# Antibody substitutions against endoribonuclease YbeY

The target is endoribonuclease YbeY from Burkholderiaceae: MNKLPSIELQYASAALKNKVMSIASEKEIGQWAKKCFTNFGRITVRFINKAEAHDLNLFFRGFDKPSNVLTFPYHSKDEAIDADIVLCMPIVCLEAKVQGKSVKDHLAHLLIHGCLHAQGHDHMSKTQTKKMEALEIKLLASIGIGNPY

The starting antibody Fv, numbered sequentially along each chain: VH: DVQLQESGPSLVKPSQTLSLTCSVTGDSIKKGSWSWIRKFPGNRLEYMGYVLYFGGIDYNPSLKSRISITRDTSKNQYYLDLNSVTTEDTATYYCANVQLSYWGQGTLVTVSA VL: DIVLTQSPATLSVTPGNSVSLSCRASQSVGNFLHWYQQKSHESPRLLIKFASQSVSGIPSRFSGSGSGTDFTLSINSVETEDFGMYFCQQSESTPFTFGGGTKLEIK

The predicted pose of the binder on its target:
């Protein structure tokens, strides 16, 4: 659409698709991702299990454990958006339980977090962390979700 | 026992498109992530780009306007297209998995008028 | 792009002696540094992954060390089949890059 990326959803299994659909519709997930961007392009959001997340995290990040979300940006700063965001649903669910959040709210937060990373946002310094968190809070509020921090 | 085999022309004229095929046996390409590497005369290696099993593609910026990596899961093959070649593209081309733990045998492509 | 500088360019060794090959990165690559061997008329062969991790099927005389910017491949008691080219490669950031190689040859 005008300055918005297309969103493709992928599921590693039918069981994962059923789990994700019990939490949020594909339309909702797509809308959450689109709110993060002001440029056209494409984003893939892929939902996976712990084994796949572990393999990706080990190879691309060097950590011998699964990660909750991994972001793969393929575009430079001024190019059309081209990125993949990969979410490990068992970890999303576990973290939501531990933190006392709904799974839906936590999933939305992690997706928005990944979408901001796809655009070059970072949290390597205190200033960068506060800027990124403020933007996450604003985007979550725009979809009816309270401050996660 | 994954095996990779490059195929394609050994001679390409300048300004044409270099097109190579990697045939993969012993595993399905839709489950793996795949790359192209080339070795220039003088032993310089260049990582050209890769395609991830879930569809993500990353190209070396030096090639980004000229390179295309695609796959055909029904044939268990993936492809390299390099447009507008010059003599500086003369190299041995390898297909490999993204981890570079499985390599094809390599194919020499000469770009010459 | 991250530049990997390998030294020496050529290393002559008598079989039975031990050698060390150096790879220096222009910026930190953490432990995302891998080593390959390429003999004449063969494809590269992965020797060491993630700076120091062994690879199945590779003789134990090959070992790797280092992190960040300075990496070493060590070959204890070089054998005649070890002569050839050795490359380091980083996978910390795209584009992935290779070093210029070290030629290991018989003295």
């Amino acid at each position: 659409m005008n300055k918005l990326p297309s969103i493709e959803l992928q599921y590693a299994s039918a069981a994962l698709k059923n789990k994700v659909m019990s939490i949020a519709s594909e339309k909702e997930i797509g809308q959450w991702a689109k709110k993060c961007f002001t440029n056209f392009g494409r984003i893939t959001v892929r939902f996976i299990n712990k084994a796949e997340a572990h393999d990706l995290n080990l190879f691309f990040r060097g950590f011998d454990k699964p990660s909750n979300v991994l972001t793969f940006p393929y575009h430079s700063k001024d190019e059309a958006i081209d990125a993949d965001i990969v979410l490990c649903m068992p970890i999303v669910c576990l973290e939501a339980k531990v933190q006392g959040k709904s799974v839906k709210d936590h999933l939305a937060h992690l997706l928005i977090h990944g979408c901001l990373h796809a655009q070059g946002h970072d949290h390597m310094s205190k200033t960068q962390t506060k800027k990124m968190e403020a933007l996450e809070i604003k985007l979550l509020a725009s979809i009816g979700i309270g401050n996660p921090y | 026992d994954v095996q990779l085999q490059e195929s394609g022309p050994s001679l390409v004229k300048p300004s044409q498109t270099l097109s190579l095929t990697c045939s993969v046996t012993g595993d399905s390409i839709k489950k793996g992530s795949w790359s192209w590497i080339r070795k220039f005369p003088g032993n310089r290696l260049e990582y050209m780009g890769y395609v991830l099993y879930f569809g993500g593609i990353d190209y070396n910026p030096s090639l980004k306007s000229r390179i295309s990596i695609t796959r055909d899961t029904s044939k268990n093959q993936y492809y390299l297209d390099l447009n507008s070649v010059t003599t500086e593209d003369t190299a041995t081309y390898y297909c490999a998995n993204v981890q570079l733990s499985y390599w094809g045998q390599g194919t020499l492509v000469t770009v010459s008028a | 792009d991250i530049v990997l500088t390998q030294s020496p360019a050529t290393l002559s060794v008598t079989p039975g002696n031990s050698v060390s090959l150096s790879c220096r990165a222009s910026q930190s690559v953490g432990n995302f540094l891998h080593w390959y061997q390429q003999k004449s008329h063969e494809s590269p062969r992965l020797l060491i992954k993630f700076a120091s991790q062994s690879v199945s099927g590779i003789p134990s005389r090959f070992s790797g060390s280092g992190s960040g910017t300075d990496f070493t491949l060590s070959i204890n008691s070089v054998e005649t089949e070890d002569f050839g080219m050795y490359f380091c490669q980083q996978s910390e950031s795209t584009p992935f890059t290779f070093g210029g190689g070290t030629k290991l040859e018989i003295k």

All structures and binding outcomes here are computed rather than measured.

## Heavy-chain S33V

Does S33V improve or worsen binding? It improves predicted binding. In CDR-H1, Ser33 has no consistent contact, whereas valine rests against target Phe59 and Phe60, whose rings probably favor a nonpolar neighbor. Light-chain Phe50 also takes over contacts with target Phe60 and Gly62 from light-chain Phe32. This mutant becomes the incumbent, the design to beat.

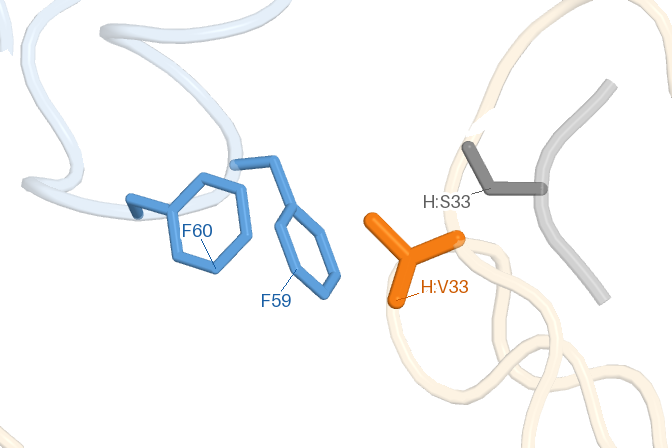
Heavy-chain S33V, with the old side chain gray, the new one orange, and target Phe59 and Phe60 blue. The close-ups each come from a single predicted structure, whose polar contacts are dashed; the discussion ignores those that don't recur across predictions.

## Heavy-chain Q99F and light-chain F50N

Is the Q99F/F50N mutant a weaker or stronger partner? Much weaker, by prediction. In the incumbent, heavy-chain Gln99 meets target Phe59, and light-chain Phe50 covers target Phe60, Arg61 and Gly62. The mutant cannot be placed reliably. Losing that aromatic cover may hurt, but either substitution could be responsible.

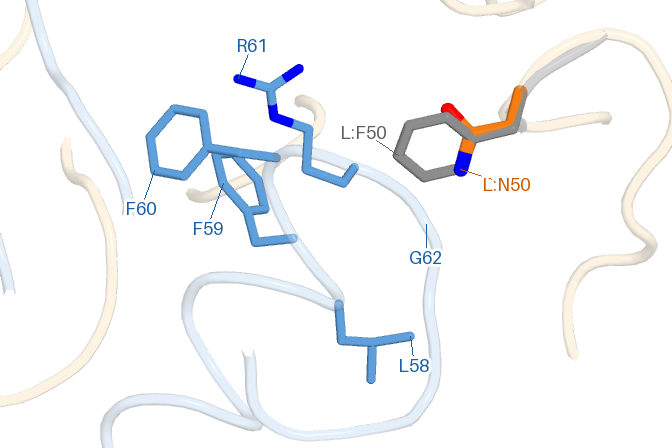
Light-chain F50N, overlaid on the incumbent's pose beside target Leu58 through Gly62.

## Heavy-chain Y50L and L52S

Would the Y50L/L52S mutant bind more weakly than the incumbent, or more strongly? Far more weakly, the prediction says. In CDR-H2, Tyr50 only grazes target Phe60 and Tyr74, while Leu52 nestles against target Phe60 and Phe72. No dependable complex emerges, perhaps because small, polar serine cannot replace leucine's hydrophobic contact.

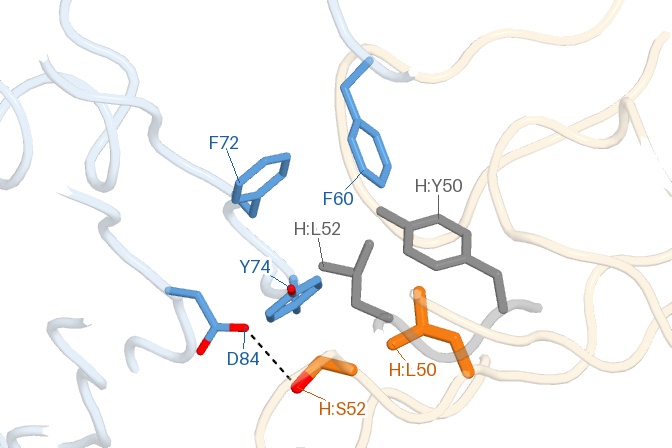
Heavy-chain Y50L and L52S with target Phe60, Phe72 and Tyr74.

## Heavy-chain V33I and L52S

Do V33I and L52S make this a weaker binder? Yes, predicted binding is much weaker. Both alter residues touching target Phe60, and the new arrangement is uncertain. The recurrence of L52S casts suspicion on serine, though the larger isoleucine could also contribute.

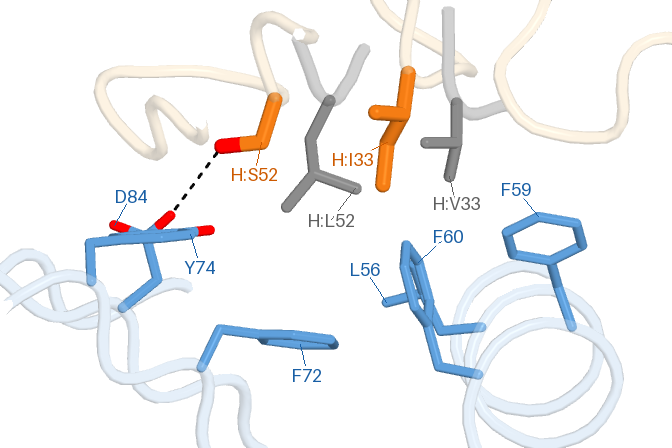
Heavy-chain V33I and L52S with target Phe59, Phe60 and Phe72.

## Heavy-chain F54P and light-chain F50L

Do F54P and F50L bring stronger binding? No, modelled binding weakens sharply, with no trustworthy structure. Heavy-chain Phe54 ordinarily reaches target Arg46, Leu56, Phe72, Asp84 and Val86. Proline may distort CDR-H2, while the light-chain leucine removes a ring beside target Phe60.

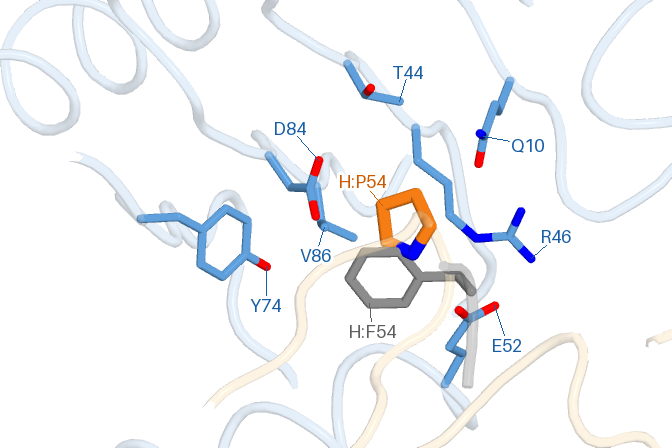
Heavy-chain F54P with target Gln10, Arg46, Asp84 and Val86.

## Heavy-chain Y53R and light-chain F32M

Do Y53R and F32M improve or worsen binding? They worsen predicted binding greatly. Heavy-chain Tyr53 hydrogen-bonds to target Glu52 and leans on target Leu56. Arginine gains a salt bridge to target Asp55 but gives up that hydrogen bond and the leucine contact, apparently a poor trade. Light-chain Met32 keeps phenylalanine's contact with target Arg61, but may share the blame.

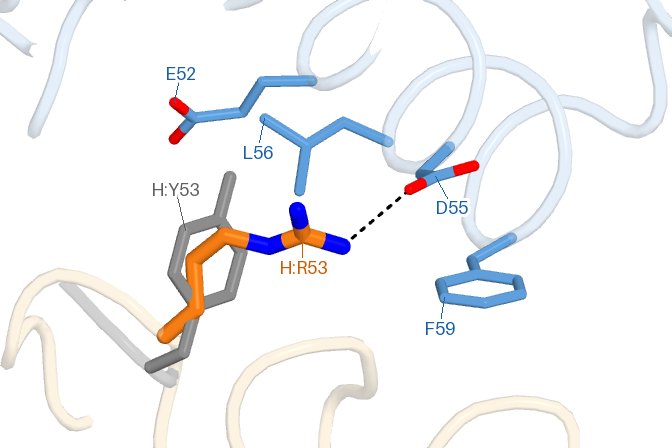
Heavy-chain Y53R with target Glu52, Asp55 and Leu56.

## Heavy-chain V33T and light-chain F50M

Is the V33T/F50M mutant a weaker or stronger partner? Far weaker, as computed, with its placement unresolved. Threonine puts a hydroxyl where valine meets target Phe59 and Phe60, and flexible methionine replaces a flat ring beside the same patch. Either could loosen the nonpolar fit.

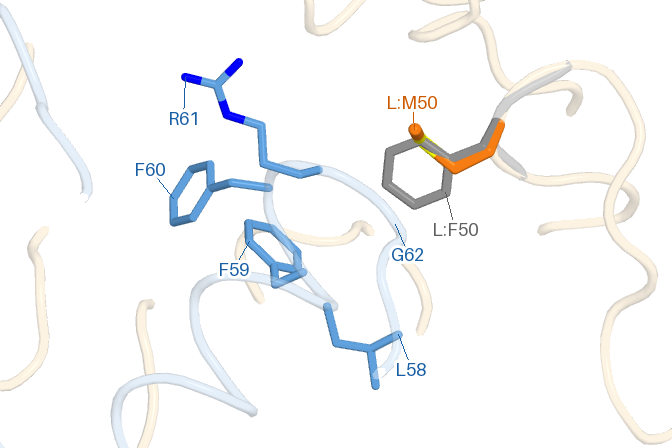
Light-chain F50M, overlaid on the incumbent's pose beside target Leu58 through Gly62.

## Heavy-chain G56W and Q99I

Would the G56W/Q99I mutant bind more weakly or more strongly? Much weaker binding is expected. In CDR-H2, Gly56 skims target Tyr74 and Asp84, where tryptophan may not fit. Isoleucine also replaces the CDR-H3 glutamine touching target Phe59. No reliable structure shows what either does.

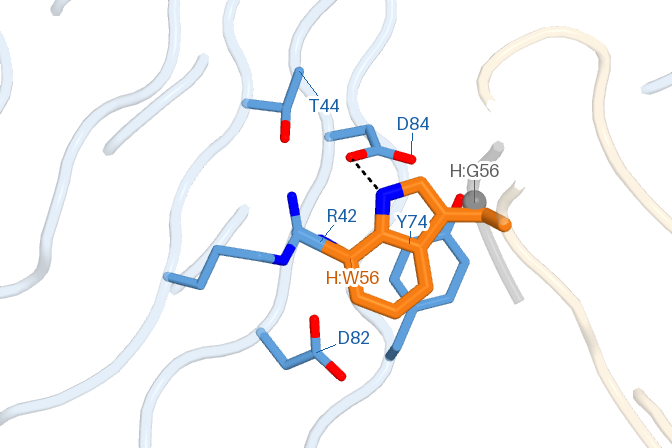
Heavy-chain G56W with target Tyr74, Asp82 and Asp84.

## Heavy-chain G56T

Does G56T make this a weaker binder? Yes, far weaker in the prediction. Despite glycine's slight contact with target Tyr74 and Asp84, threonine alone leaves no convincing bound arrangement. The loop probably needs glycine's small size or backbone freedom.

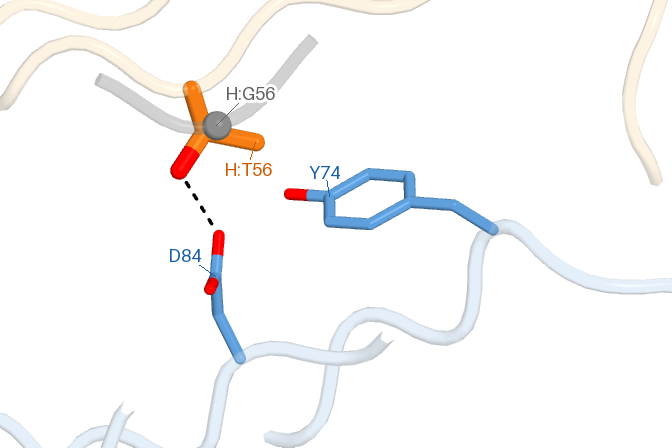
Heavy-chain G56T with target Tyr74 and Asp84.

## Heavy-chain F54I and light-chain F96W

Do F54I and F96W bring stronger binding? Yes, stronger binding is predicted. In CDR-L3, tryptophan reaches target Phe60, whereas the smaller phenylalanine has no lasting contact. Heavy-chain Ile54 touches less than Phe54 but keeps target Arg46, and its backbone hydrogen-bonds to target Gln10.

Heavy-chain Gly56 also regains a backbone hydrogen bond to target Asp84, and heavy-chain Tyr50 settles against target Tyr74. Better loop seating, the new aromatic contact or both may explain the gain. Both substitutions join the incumbent.

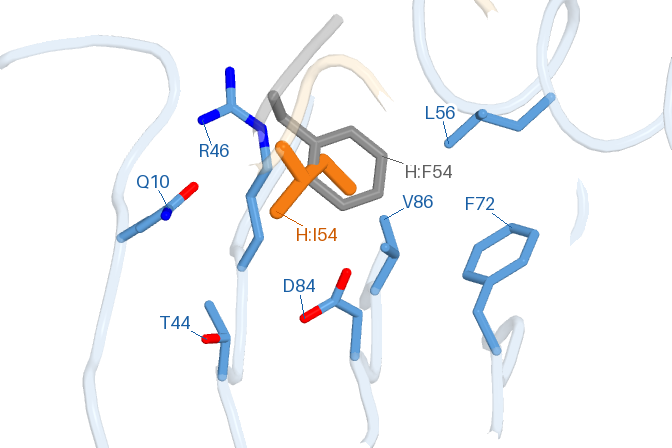
Heavy-chain F54I with target Gln10, Arg46, Phe72 and Asp84.

## Heavy-chain Y50W and G56D

Do Y50W and G56D improve or worsen binding? They worsen computed binding severely, leaving the geometry uncertain. Aspartate brings negative charge where glycine's backbone bonds to target Asp84, possibly causing repulsion. Tryptophan may also crowd tyrosine's place against target Tyr74.

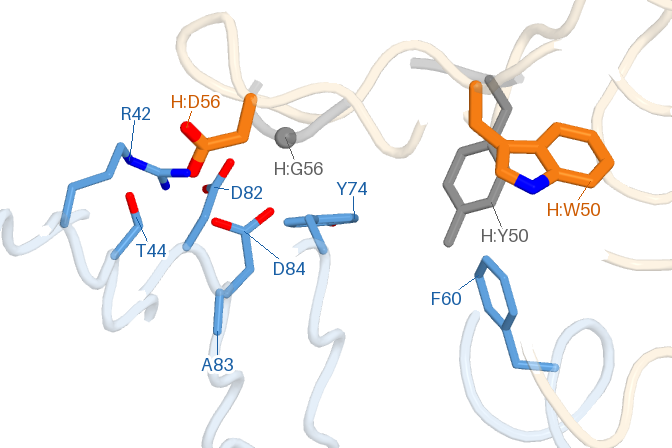
Heavy-chain Y50W and G56D, overlaid on the incumbent's pose near target Phe60, Tyr74 and Asp84.

## Light-chain F32I and S93K

Is the F32I/S93K mutant a weaker or stronger partner? Stronger, the prediction suggests. In CDR-L1, isoleucine retains phenylalanine's contact with target Arg61, while neither serine nor lysine at light-chain position 93 steadily touches the target. The benefit may be indirect, since light-chain Glu92 now forms a salt bridge with that arginine. Neither substitution can be credited alone, and both are carried forward.

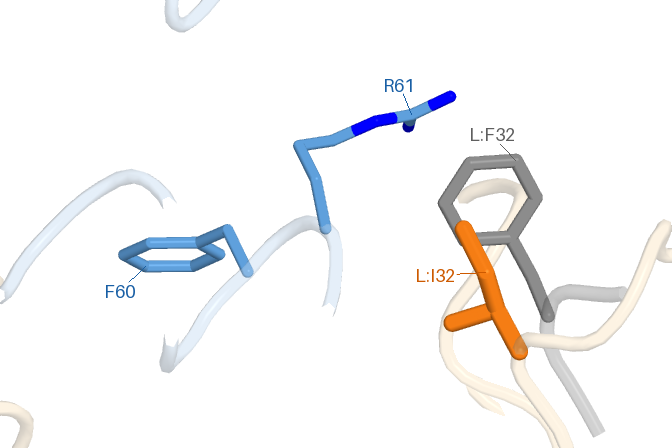
Light-chain F32I with target Phe60 and Arg61.

## Heavy-chain I54V

Would the I54V mutant bind more weakly or more strongly? Much more weakly, as modelled. Valine still touches target Arg46 but loses isoleucine's contact with target Asp84 and backbone bond to target Gln10. The light-chain Glu92 salt bridge also disappears. A single carbon seems to matter for seating the loop.

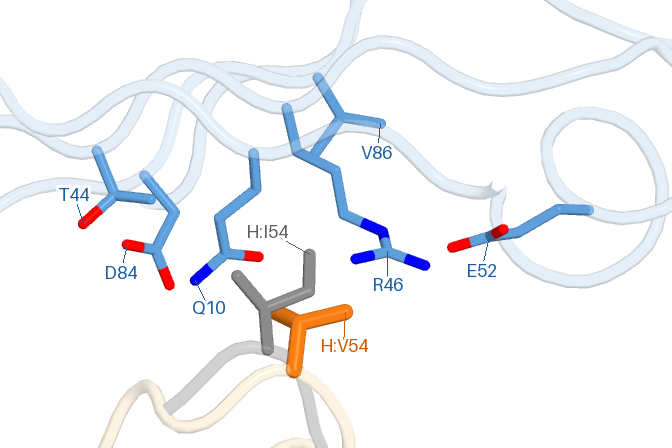
Heavy-chain I54V with target Gln10, Arg46 and Asp84.

## Heavy-chain Y53S

Does Y53S make this a weaker binder? Yes, predicted binding falls steeply. Serine loses tyrosine's hydrogen bond and only brushes target Glu52 and Leu56. The loop's backbone bonds to target Gln10 and Asp84 vanish too, suggesting that tyrosine steadies its neighbors.

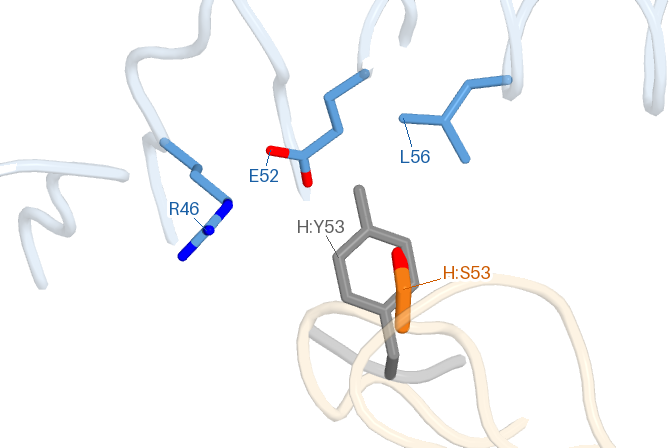
Heavy-chain Y53S with target Arg46, Glu52 and Leu56.

## Heavy-chain L52Y

Does L52Y bring stronger binding? No, computed binding weakens greatly. Tyrosine keeps target Phe72 and adds target Leu56 and Asp84, but both this position and light-chain Trp96 lose target Phe60. The new contacts apparently cannot compensate.

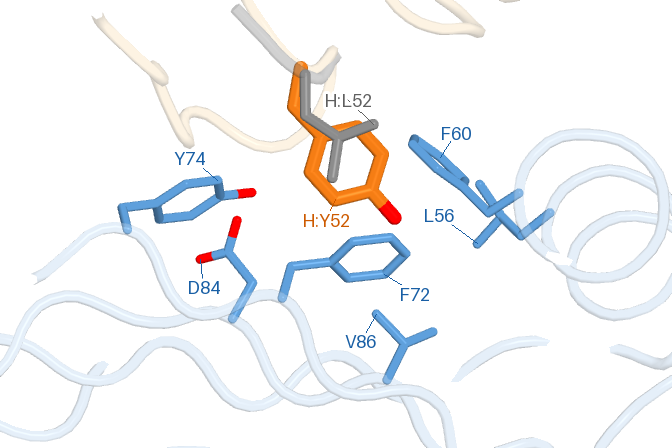
Heavy-chain L52Y with target Leu56, Phe60, Phe72 and Asp84.

## Heavy-chain I54K

Does I54K improve or worsen binding? It makes predicted binding far worse. Lysine forms a salt bridge with target Glu8 but abandons target Gln10, Arg46 and Asp84, while heavy-chain Leu52 loses target Phe60. A positive charge may sit poorly beside the target's arginine.

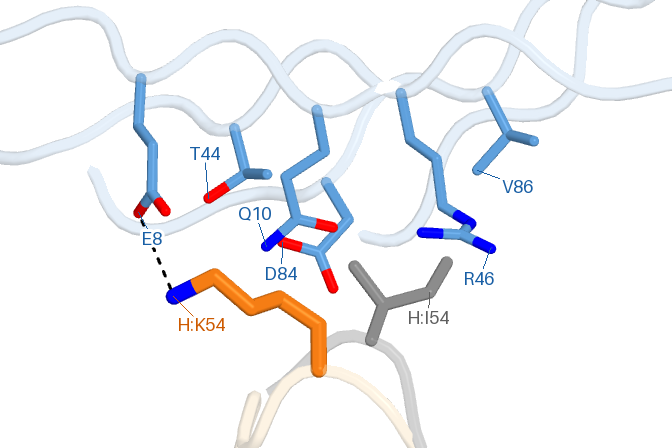
Heavy-chain I54K with target Glu8, Gln10 and Arg46.

## Heavy-chain I54R and light-chain I32W

Is the I54R/I32W mutant a weaker or stronger partner? Much weaker, by prediction. The isoleucines contact target Arg46 and Arg61, respectively. Repulsion at the first or crowding at the second is plausible, but there is no dependable structure to check.

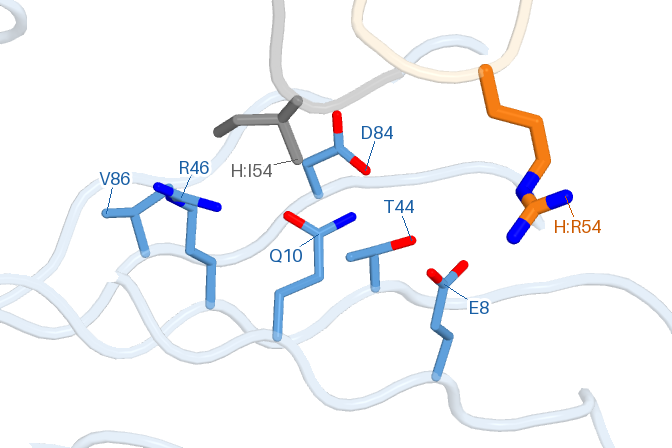
Heavy-chain I54R, overlaid on the incumbent's pose near target Glu8, Gln10 and Arg46.

## The final design

The best design carries heavy-chain S33V and F54I with light-chain F32I, S93K and F96W. Its interface is confidently modelled, and its predicted binding is far better than the starting antibody's.

Its sequence: VH: DVQLQESGPSLVKPSQTLSLTCSVTGDSIKKGVWSWIRKFPGNRLEYMGYVLYIGGIDYNPSLKSRISITRDTSKNQYYLDLNSVTTEDTATYYCANVQLSYWGQGTLVTVSA VL: DIVLTQSPATLSVTPGNSVSLSCRASQSVGNILHWYQQKSHESPRLLIKFASQSVSGIPSRFSGSGSGTDFTLSINSVETEDFGMYFCQQSEKTPWTFGGGTKLEIK

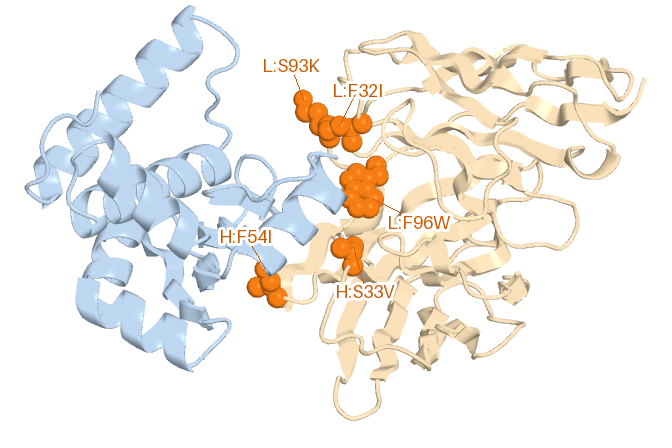
The final complex, with the target pale blue, the binder pale orange and substituted side chains as orange spheres.

## What YbeY wants from a binder

The predictions favor nonpolar cover over target Phe59, Phe60 and Phe72, supplied by aliphatic heavy-chain Val33 and Leu52 and aromatic light-chain Phe50 and Trp96. Next door, target Arg61 pairs with nonpolar light-chain Ile32 and acidic light-chain Glu92. These light-chain preferences rest on contacts and paired substitutions, so they are less certain.

In the heavy-chain CDR-H2 loop, the predictions favor Tyr53 for its ring and hydroxyl, with Ile54 and tiny Gly56 making backbone hydrogen bonds to target Gln10 and Asp84. They argue against shrinking heavy-chain positions 53 or 54, putting positive charge at 54, enlarging 52 or 56, or gaining a salt bridge at the expense of a close fit.